Sequence Changes at the Interface of an Antibody Fv with a DUF4160 Domain-Containing Protein

The target was a DUF4160 domain-containing protein from Flavobacteriales, and the stretch used may be a single domain of it. The binder was an antibody Fv, made of a heavy (H:) and a light (L:) variable domain. All structures and outcomes described here were computed by a structure prediction model, not measured, and may not reflect real binding.

Target sequence: MRVLGTIPHPRFKIVAYTLENQFYVEIEAGPMKQCHKLHKEQAKNLEGIRQWLDETFLDETYQLFERMYTASQDSVKRHFKD

Starting binder sequence: VH: QVQLVQSGAEVKKPGSSVKVSCKASGGIIKNYDISWVRQAPGQGLEWMGWIAPLFGMTNYAQKFQGRVIITADESSNTAYMELNSLKSEDTAVYYCAKAFRPLDSSGRQLLSGGLDIWGQGTMVTVSS VL: DIVLTQTPLSLPVSLGDQASISCRSSQSVLGSNTYLYLHWYLQKPGQSPKLLIYKISNRASGVPDRFSGSGSGTDFTLKISRVEAEDLGVYFCSQDDGGVIYTFGAGTKLELK

A model of the two together, with the target as the first chain:
């Protein structure tokens, strides 16, 4: 798996990788990370990945990260009090 | 009905540091993105940096990188901005402000909506 | 680096006048993974800035409908249909990147003739 490039964002660390006929796109904010697999025939290149990472998707992703973190912390609170 | 209340005015000597506090009421600071913006006398507004306290993420304006530290403390419900190596040019009113995250037509919370709640400002005077 | 250029820097008016303030961005709000939205603030003397218009044309809560924002690309306008005494102060346009990084215009002072 080889780094294709990074995509600047003020909230996210975004790194795209290439392996065989697929891209792997990692999106990270704080303790939360998602990894997405895209066929090269869909996105074609880094610019296609940038188009896919539109405002709607990234806004939704940040809210999902907040909910994932809250759920994780609620579990910590139930089991690791203080 | 969130309110942000800042610490009082300070007079500082060149080379020293200042730490301004921004206490939230009517809300939980950890749930807000907080920016720090300053205004020199008779001048415009200058963004200094930002914190998302939930994740502890920060982003600083290049001009202040290395001199500014923005933090938040959940237990005291307070955000802080520390500016080091003060110069006379740092004489300004310092504001904390909360980002507005409006809903779109489908009920999704957007990340870009400006700064809707501002603290009252903290005058920092740097003089010999 | 985004530069926001406001014109005019000073706008003398009579009460009841229409007023129009322009803001030009050095960078378009389209064509990147970060979206650059323009906002308008009013700062009255001795007060903190107050959000008036967010995302080009949306009025913030409690802002009268005599305020309207418009624009696209790099050119943006704030209009006040009938200036009232409470509208006097300094108007700033601002762009943010992802709700994080903010840039402000130099301000336009709306003042009585």
């Amino acid at each position: 798996m080889r780094v294709l490039g990074t995509i600047p964002h003020p909230r996210f660390k975004i790194v795209a990788y290439t392996l065989e006929n697929q891209f792997y796109v990692e999106i990270e904010a704080g303790p939360m990370k998602q990894c997405h697999k895209l066929h090269k025939e869909q996105a074609k290149n880094l610019e296609g990945i940038r188009q896919w990472l539109d405002e709607t998707f990234l806004d939704e992703t940040y809210q999902l990260f907040e909910r994932m973190y809250t759920a994780s912390q609620d579990s910590v609170k139930r089991h690791f009090k203080d | 009905q969130v309110q942000l209340v800042q610490s009082g005015a300070e007079v500082k000597k060149p080379g020293s540091s200042v730490k301004v506090s921004c206490k939230a009421s009517g809300g939980i600071i950890k749930n807000y993105d907080i920016s720090w913006v300053r205004q020199a006398p008779g001048q415009g507004l200058e963004w200094m940096g930002w914190i998302a306290p939930l994740f502890g993420m920060t982003n600083y304006a290049q001009k202040f990188q290395g001199r500014v530290i923005i933090t938040a403390d959940e237990s005291s419900n307070t955000a802080y901005m520390e500016l080091n190596s003060l110069k006379s040019e740092d004489t300004a009113v310092y504001y904390c402000a909360k980002a507005f995250r409006p809903l779109d037509s489908s009920g999704r919370q957007l990340l870009s909506g400006g700064l809707d709640i501002w603290g009252q400002g903290t005058m920092v005077t740097v003089s010999s | 680096d985004i530069v926001l250029t406001q014109t005019p820097l000073s706008l003398p008016v009579s009460l009841g006048d229409q007023a129009s303030i322009s803001c030009r961005s050095s960078q378009s709000v389209l064509g990147s993974n970060t979206y650059l939205y323009l906002h308008w603030y009013l700062q009255k003397p001795g007060q903190s800035p107050k959000l008036l218009i967010y995302k080009i044309s949306n009025r913030a809560s409690g802002v009268p409908d005599r305020f309207s924002g418009s624009g696209s690309g790099t050119d943006f306008t704030l209009k006040i249909s009938r200036v009232e005494a409470e509208d006097l102060g300094v108007y700033f346009c601002s762009q943010d990147d992802g709700g994080v990084i903010y840039t402000f215009g130099a301000g336009t002072k709306l003042e009585l003739k």

Residues are numbered sequentially along each chain; those without a prefix belong to the target. The site combined the loop H9, P10 and R11, the turn at A29, G30 and P31, and helical residues from E47 to K77, with L53 and D54 in a loop between. It was rich in acids (D54, E55, D59, E60, E66), with R11 as a positive counterpoint and Y62, F65 and Y69 as an aromatic patch. In the starting model, H:D33 and H:R101 formed salt bridges with R11 and E66, and H:R108 formed one with E60. H:L54 and H:F55 covered the aromatic patch, H:L111 lay against R11, D59 and Y62, and the light chain met E55, P10 and R11.

1. H:F55->L/L:G98->A was predicted to be favorable for binding, and both swaps were carried forward. H:55, in CDR-H2, touched P31, Y62, F65, E66 and Y69 as phenylalanine and touched the same five as leucine. L:98, in CDR-L3, kept its backbone hydrogen bond to R11. Leucine presumably preserved the greasy contact with less bulk, but the contacts hardly changed and do not explain the gain, nor can it be divided between the swaps.

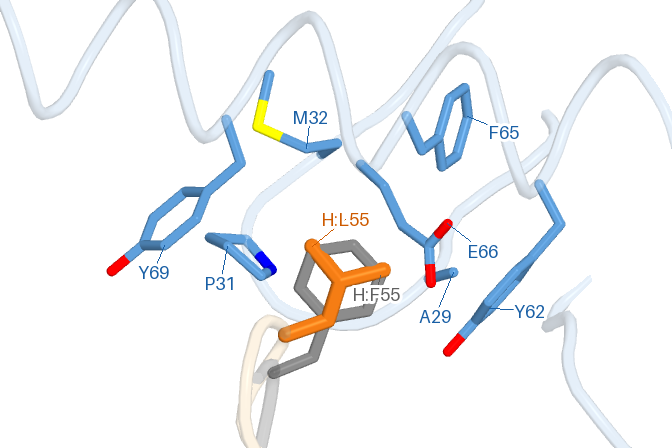
Close-up of H:F55->L with target residues A29, P31, M32, Y62, F65, E66 and Y69; the old side chain is gray, the new one orange and the target blue. Here and below, any dashes link polar atoms that lie close in one sampled model; the discussion ignores those that don't recur across predictions.

2. The H:D33->W/L:G99->N variant was predicted to bind the target far less tightly than the working design, which therefore stayed unchanged. H:D33, in CDR-H1, had paired its negative charge with R11, although it also sat near the like-charged E66. Tryptophan lay against R11 and Y62 and hydrogen-bonded to Y62, but it could not replace the salt bridge. That lost charge pair is a likely contributor. L:N99, in CDR-L3, found no steady contact, and its share of the loss is unknown.

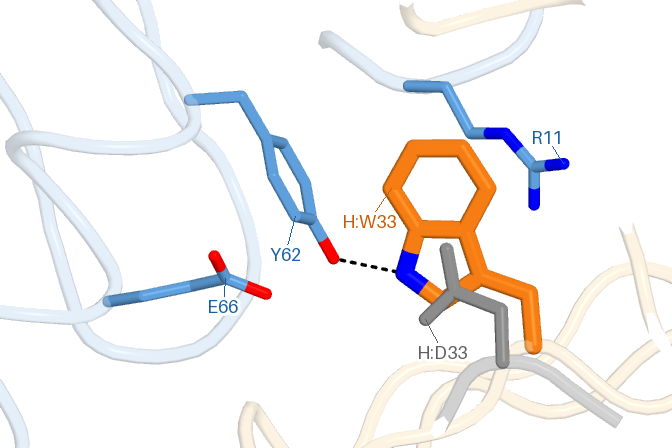
Close-up of H:D33->W with target residues R11, Y62 and E66.

3. In the L:Y37->K variant, the bond with the target was modelled as stronger than in the working design, and the swap was kept. L:Y37, in CDR-L1, had rested against E55 and hydrogen-bonded to it. Lysine stayed against E55 and formed a salt bridge instead. A positive charge probably suited this acidic residue better than a neutral phenol. Nearby, L:Y35 also shifted, exchanging a hydrogen bond to the backbone of E55 for one to the backbone of L53 and gaining contact with H9 and L58.

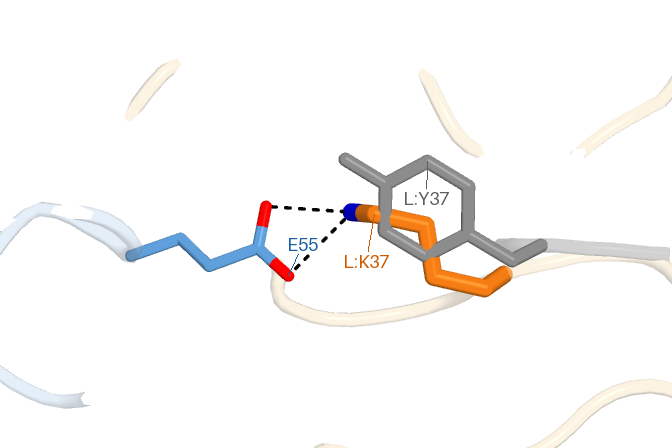
Close-up of L:Y37->K with target residue E55.

4. Under L:G99->D, affinity for the target was predicted to go down, and the working design kept its glycine. L:G99, in CDR-L3, had come only marginally near R11, and the aspartate made no steady contact at all. Opposite charge alone would have favored an acid near R11, so the local contacts do not explain the result. The model did change elsewhere: H:L54 lost Y69, and H:L55 lost both P31 and Y69.

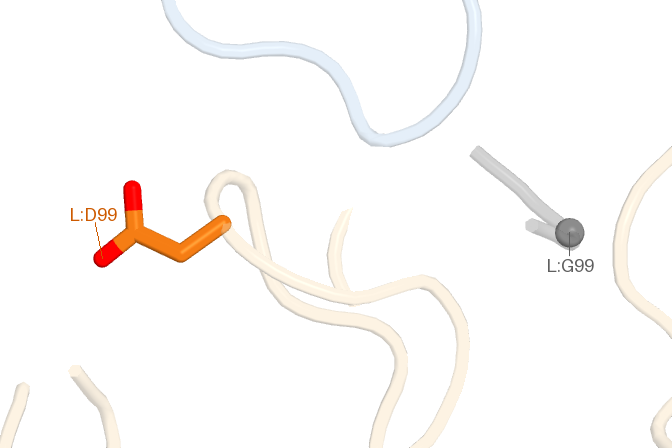
Close-up of L:G99->D, with the old binder laid onto the new pose; no target residue is close enough to be drawn.

5. What happened to binding with H:L55->I was, by prediction, that it went down, so leucine stayed at this CDR-H2 position. Isoleucine still met Y62, F65 and E66 but lost P31 and Y69. The two side chains are equally greasy and similar in size, so the difference probably lay in shape: isoleucine branches closer to the backbone and seems to have covered the patch less fully.

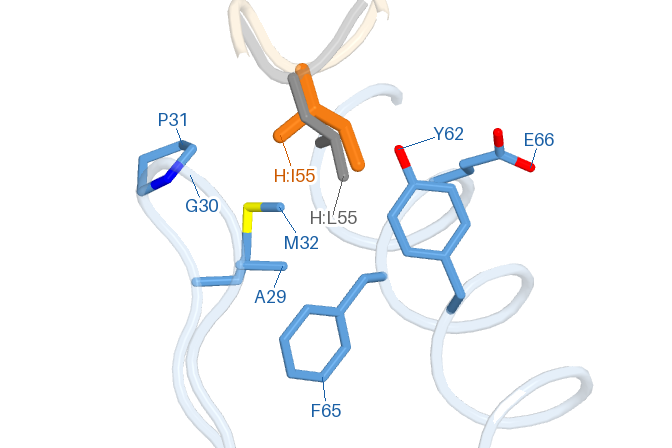
Close-up of H:L55->I with target residues A29, G30, P31, M32, Y62, F65 and E66.

6. H:L111->Y was predicted to be unfavorable for binding and was not kept. H:L111, in CDR-H3, had nestled among R11, D59, Y62 and Q63, with a backbone hydrogen bond to D59. Tyrosine touched the same four residues and added a hydrogen bond to E66, while its backbone bonded to R11 rather than D59. The neighboring H:Q109 lost its backbone hydrogen bond to Q63. The larger ring may have disturbed the loop by more than its new polar contact repaid.

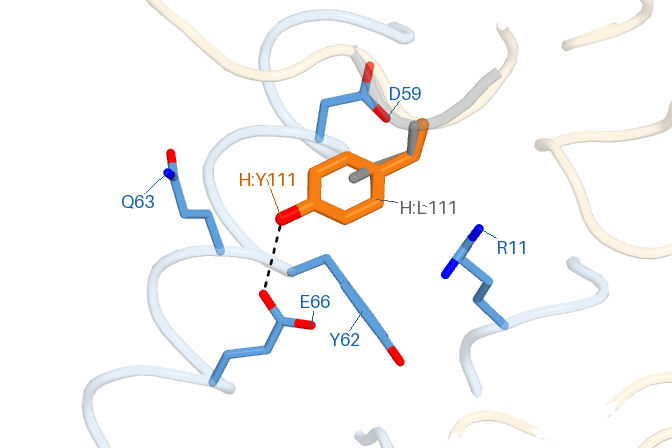
Close-up of H:L111->Y with target residues R11, D59, Y62, Q63 and E66.

7. The H:M57->I variant was predicted to bind the target about as tightly as the working design, which was left as it was. H:M57, in CDR-H2, had reached R11, A29, G30 and Y62; isoleucine kept only A29 and Y62. H:W50 moved into contact with R11, which may have made up for part of that loss. One greasy side chain seemed able to stand in for the other here.

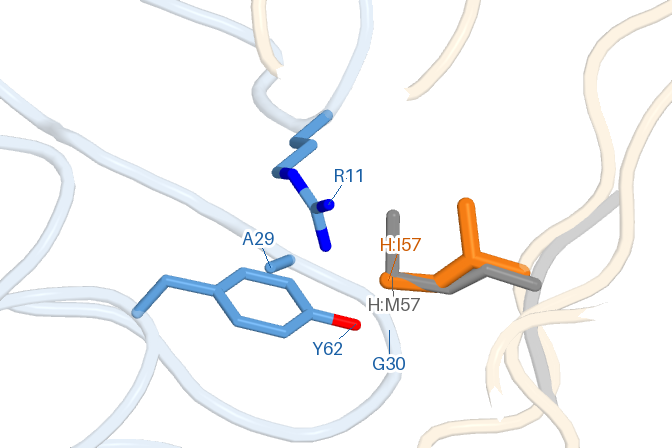
Close-up of H:M57->I with target residues R11, A29, G30 and Y62.

8. In the H:L55->I/H:Q109->M variant, the bond with the target was modelled as weaker than in the working design, and neither swap was adopted. Isoleucine again lost P31 and Y69. At H:109, in CDR-H3, methionine preserved the backbone hydrogen bond to Q63 and added side-chain contact with the same residue. Since H:L55->I had been unfavorable alone, it probably accounts for at least part of the drop; the effect of methionine remains open.

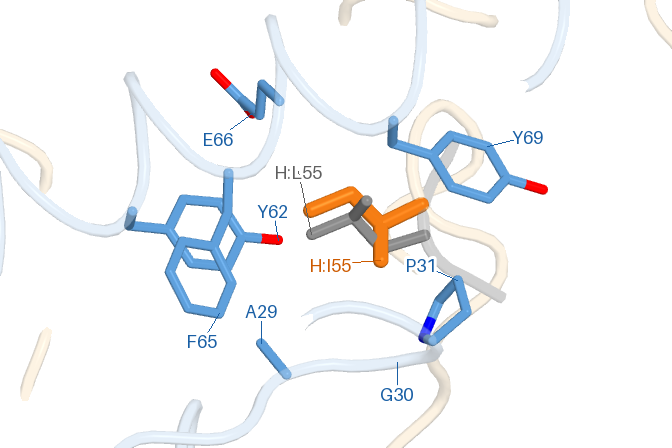
Close-up of H:L55->I with target residues A29, G30, P31, Y62, F65, E66 and Y69.

9. Under H:R101->S/H:S112->N, affinity for the target was predicted to go down by a large margin, and the working design was retained. H:R101, in CDR-H3, had formed a salt bridge with E66 despite lying near the like-charged R11. Serine, short and uncharged, had no steady contact. Losing that charge pair is the likeliest reason, though the swaps were not separated. H:N112, also in CDR-H3, came only loosely near E55 and D59.

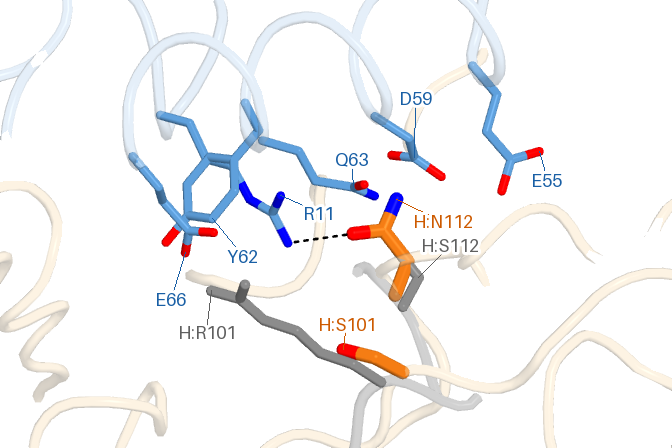
Close-up of H:R101->S/H:S112->N with target residues R11, E55, D59, Y62, Q63 and E66.

10. What happened to binding with H:D33->N/H:S112->G was, by prediction, that it went sharply down, and neither swap was carried forward. Asparagine is nearly the same size as aspartate but carries no charge. It hydrogen-bonded to Y62 and gave up the salt bridge with R11, which again points to the charge as the feature that mattered. H:L54 and H:L55 also lost contacts at the aromatic patch. H:G112 made only a marginal approach to R11, and its contribution cannot be singled out.

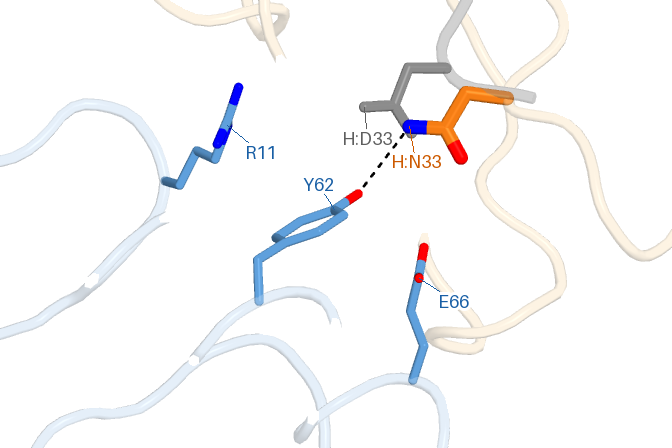
Close-up of H:D33->N with target residues R11, Y62 and E66.

11. H:R108->K was predicted to be neutral for binding, and the working design kept its arginine. H:R108, in CDR-H3, had lain against T56 and E60 and formed a salt bridge with E60. Lysine lost the contact with T56 but kept both contacts with E60. The shared positive charge probably explains why the two residues were nearly interchangeable.

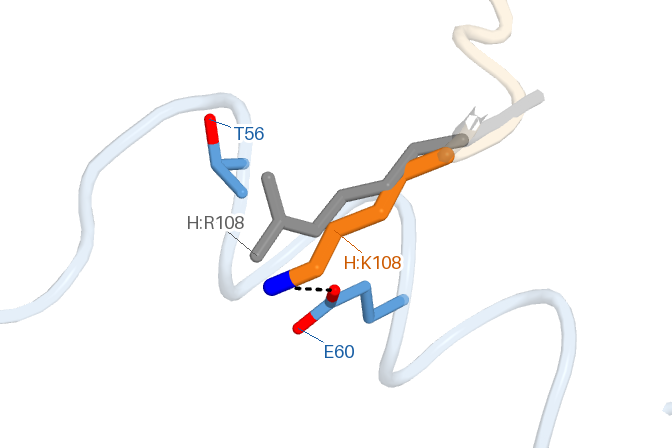
Close-up of H:R108->K with target residues T56 and E60.

12. The H:L111->G/L:S32->V variant was predicted to bind the target less tightly than the working design, so both original residues stayed. Glycine kept the backbone hydrogen bond to D59 but lost every side-chain contact with R11, D59, Y62 and Q63. That missing greasy surface is a plausible cause. L:V32, in CDR-L1, sat only at the fringe of E47, R50 and Q51, and its part in the loss is unresolved.

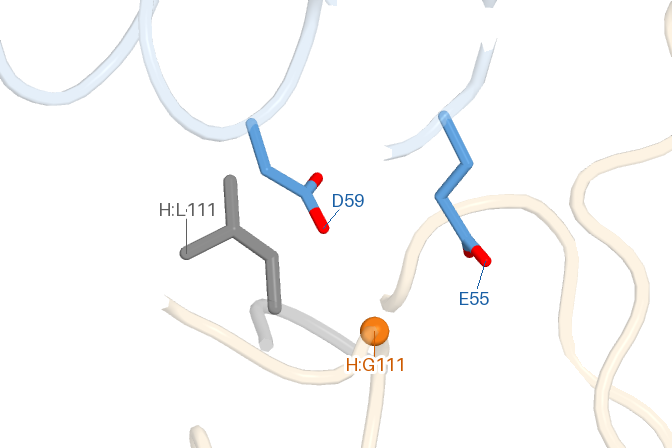
Close-up of H:L111->G, with the old binder laid onto the new pose, and target residues E55 and D59.

13. In the H:L54->V/H:L111->F variant, the bond with the target was modelled as weaker than in the working design, which again went forward unaltered. In CDR-H2, the shorter valine kept E66 but lost Y69. Phenylalanine at H:111 gained L58 but lost Q63 and the backbone hydrogen bond to D59. The salt bridge between H:R101 and E66 also disappeared, perhaps the costliest change, though which swap caused it is unclear.

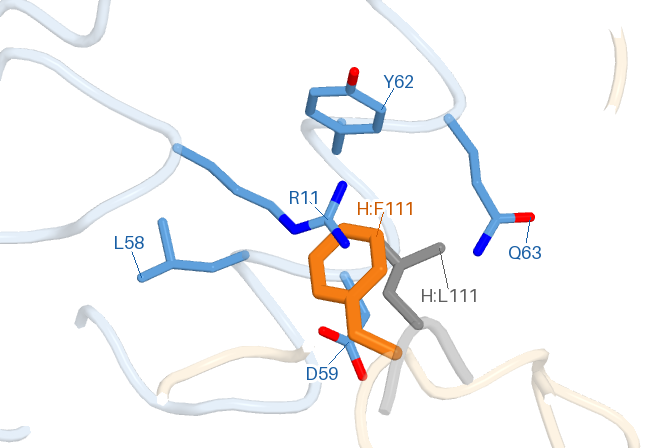
Close-up of H:L111->F with target residues R11, L58, D59, Y62 and Q63.

14. Under H:A52->G/H:L110->F, affinity for the target was predicted to go up, and both swaps joined the working design. H:L110, in CDR-H3, had only skirted D59, whereas phenylalanine settled against E55 and T56. Its larger surface may have helped. H:52, in CDR-H2, stayed at the margin of Y62 as either alanine or glycine, so its contribution is not visible in the contacts and cannot be ruled out.

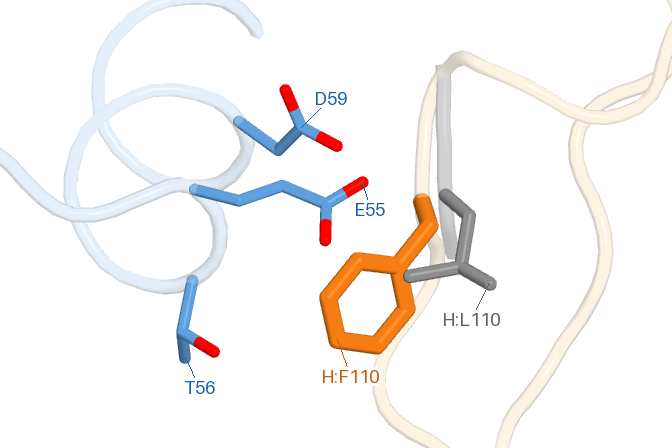
Close-up of H:L110->F with target residues E55, T56 and D59.

15. What happened to binding with H:M57->I/L:D97->Y was, by prediction, that it stayed put, and neither swap was taken up. Isoleucine again kept A29 and Y62 while losing R11 and G30. L:97, in CDR-L3, touched P10 as aspartate and as tyrosine alike, which suggests that this contact did not depend on charge. H:F110 lost T56, while H:S112 gained a hydrogen bond to E55.

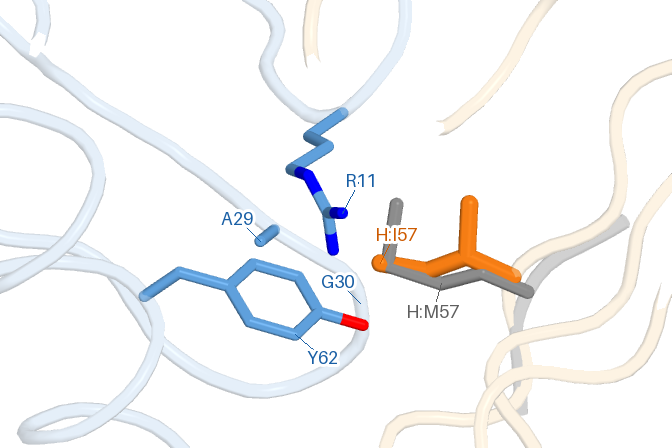
Close-up of H:M57->I with target residues R11, A29, G30 and Y62.

16. L:S32->G/L:G99->Q was predicted to be strongly unfavorable for binding, and the working design stood. L:S32 had rested against Q51, and glycine, with no side chain to offer, lost that contact. L:Q99 remained only marginally near R11, as the glycine had been. These small local changes do not account for so large a drop, and the two swaps cannot be told apart.

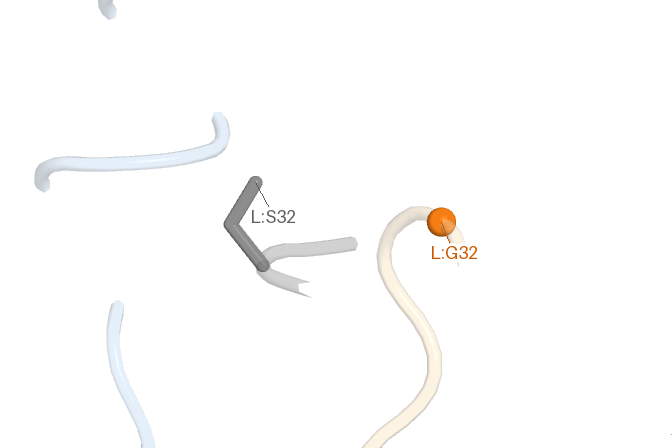
Close-up of L:S32->G, with the old binder laid onto the new pose; no target residue is close enough to be drawn.

The best design overall was the one from paragraph 14, carrying H:A52->G, H:F55->L, H:L110->F, L:Y37->K and L:G98->A. It was predicted to bind far better than the starting binder, through an interface modelled with confidence.

Final binder sequence: VH: QVQLVQSGAEVKKPGSSVKVSCKASGGIIKNYDISWVRQAPGQGLEWMGWIGPLLGMTNYAQKFQGRVIITADESSNTAYMELNSLKSEDTAVYYCAKAFRPLDSSGRQFLSGGLDIWGQGTMVTVSS VL: DIVLTQTPLSLPVSLGDQASISCRSSQSVLGSNTYLKLHWYLQKPGQSPKLLIYKISNRASGVPDRFSGSGSGTDFTLKISRVEAEDLGVYFCSQDDAGVIYTFGAGTKLELK

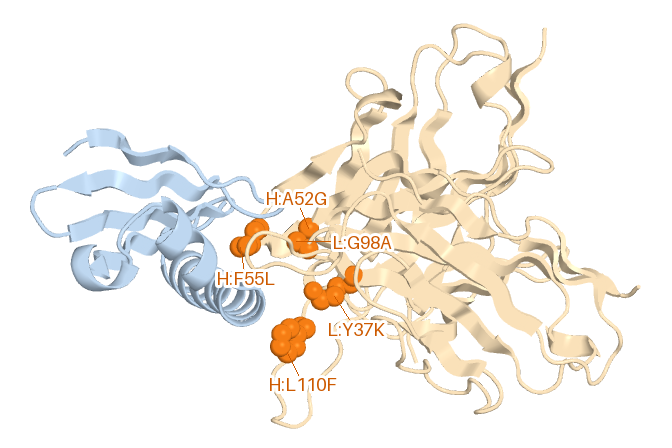
The whole final complex, with the target pale blue, the binder pale orange and the side chains that differ from the start shown as orange spheres.

Taken together, the predictions favored a binder that answered the target's charges and covered its greasy patch closely. Opposite R11, they favored an acid at H:33, since both neutral replacements came with large losses, though always beside a second swap. Opposite E66, they favored arginine at H:101, with the same reservation. Lysine at L:37 suited E55, and H:108 appeared to need a positive charge near E60 rather than arginine in particular.

Around Y62, F65 and Y69, leucine was favored at H:55 over isoleucine. Leucine was also the best residue tried at H:111: tyrosine was worse alone, and glycine and phenylalanine were worse in pairs. H:57 accepted methionine or isoleucine. An aromatic residue at H:110 looked useful against E55 and T56, although it arrived together with H:A52->G.

The predictions advised against removing the charges at H:33 and H:101, and against replacing glycine at L:99. Aspartate there was unfavorable alone, and asparagine and glutamine appeared only in pairs that fared much worse, for reasons the contacts left unexplained.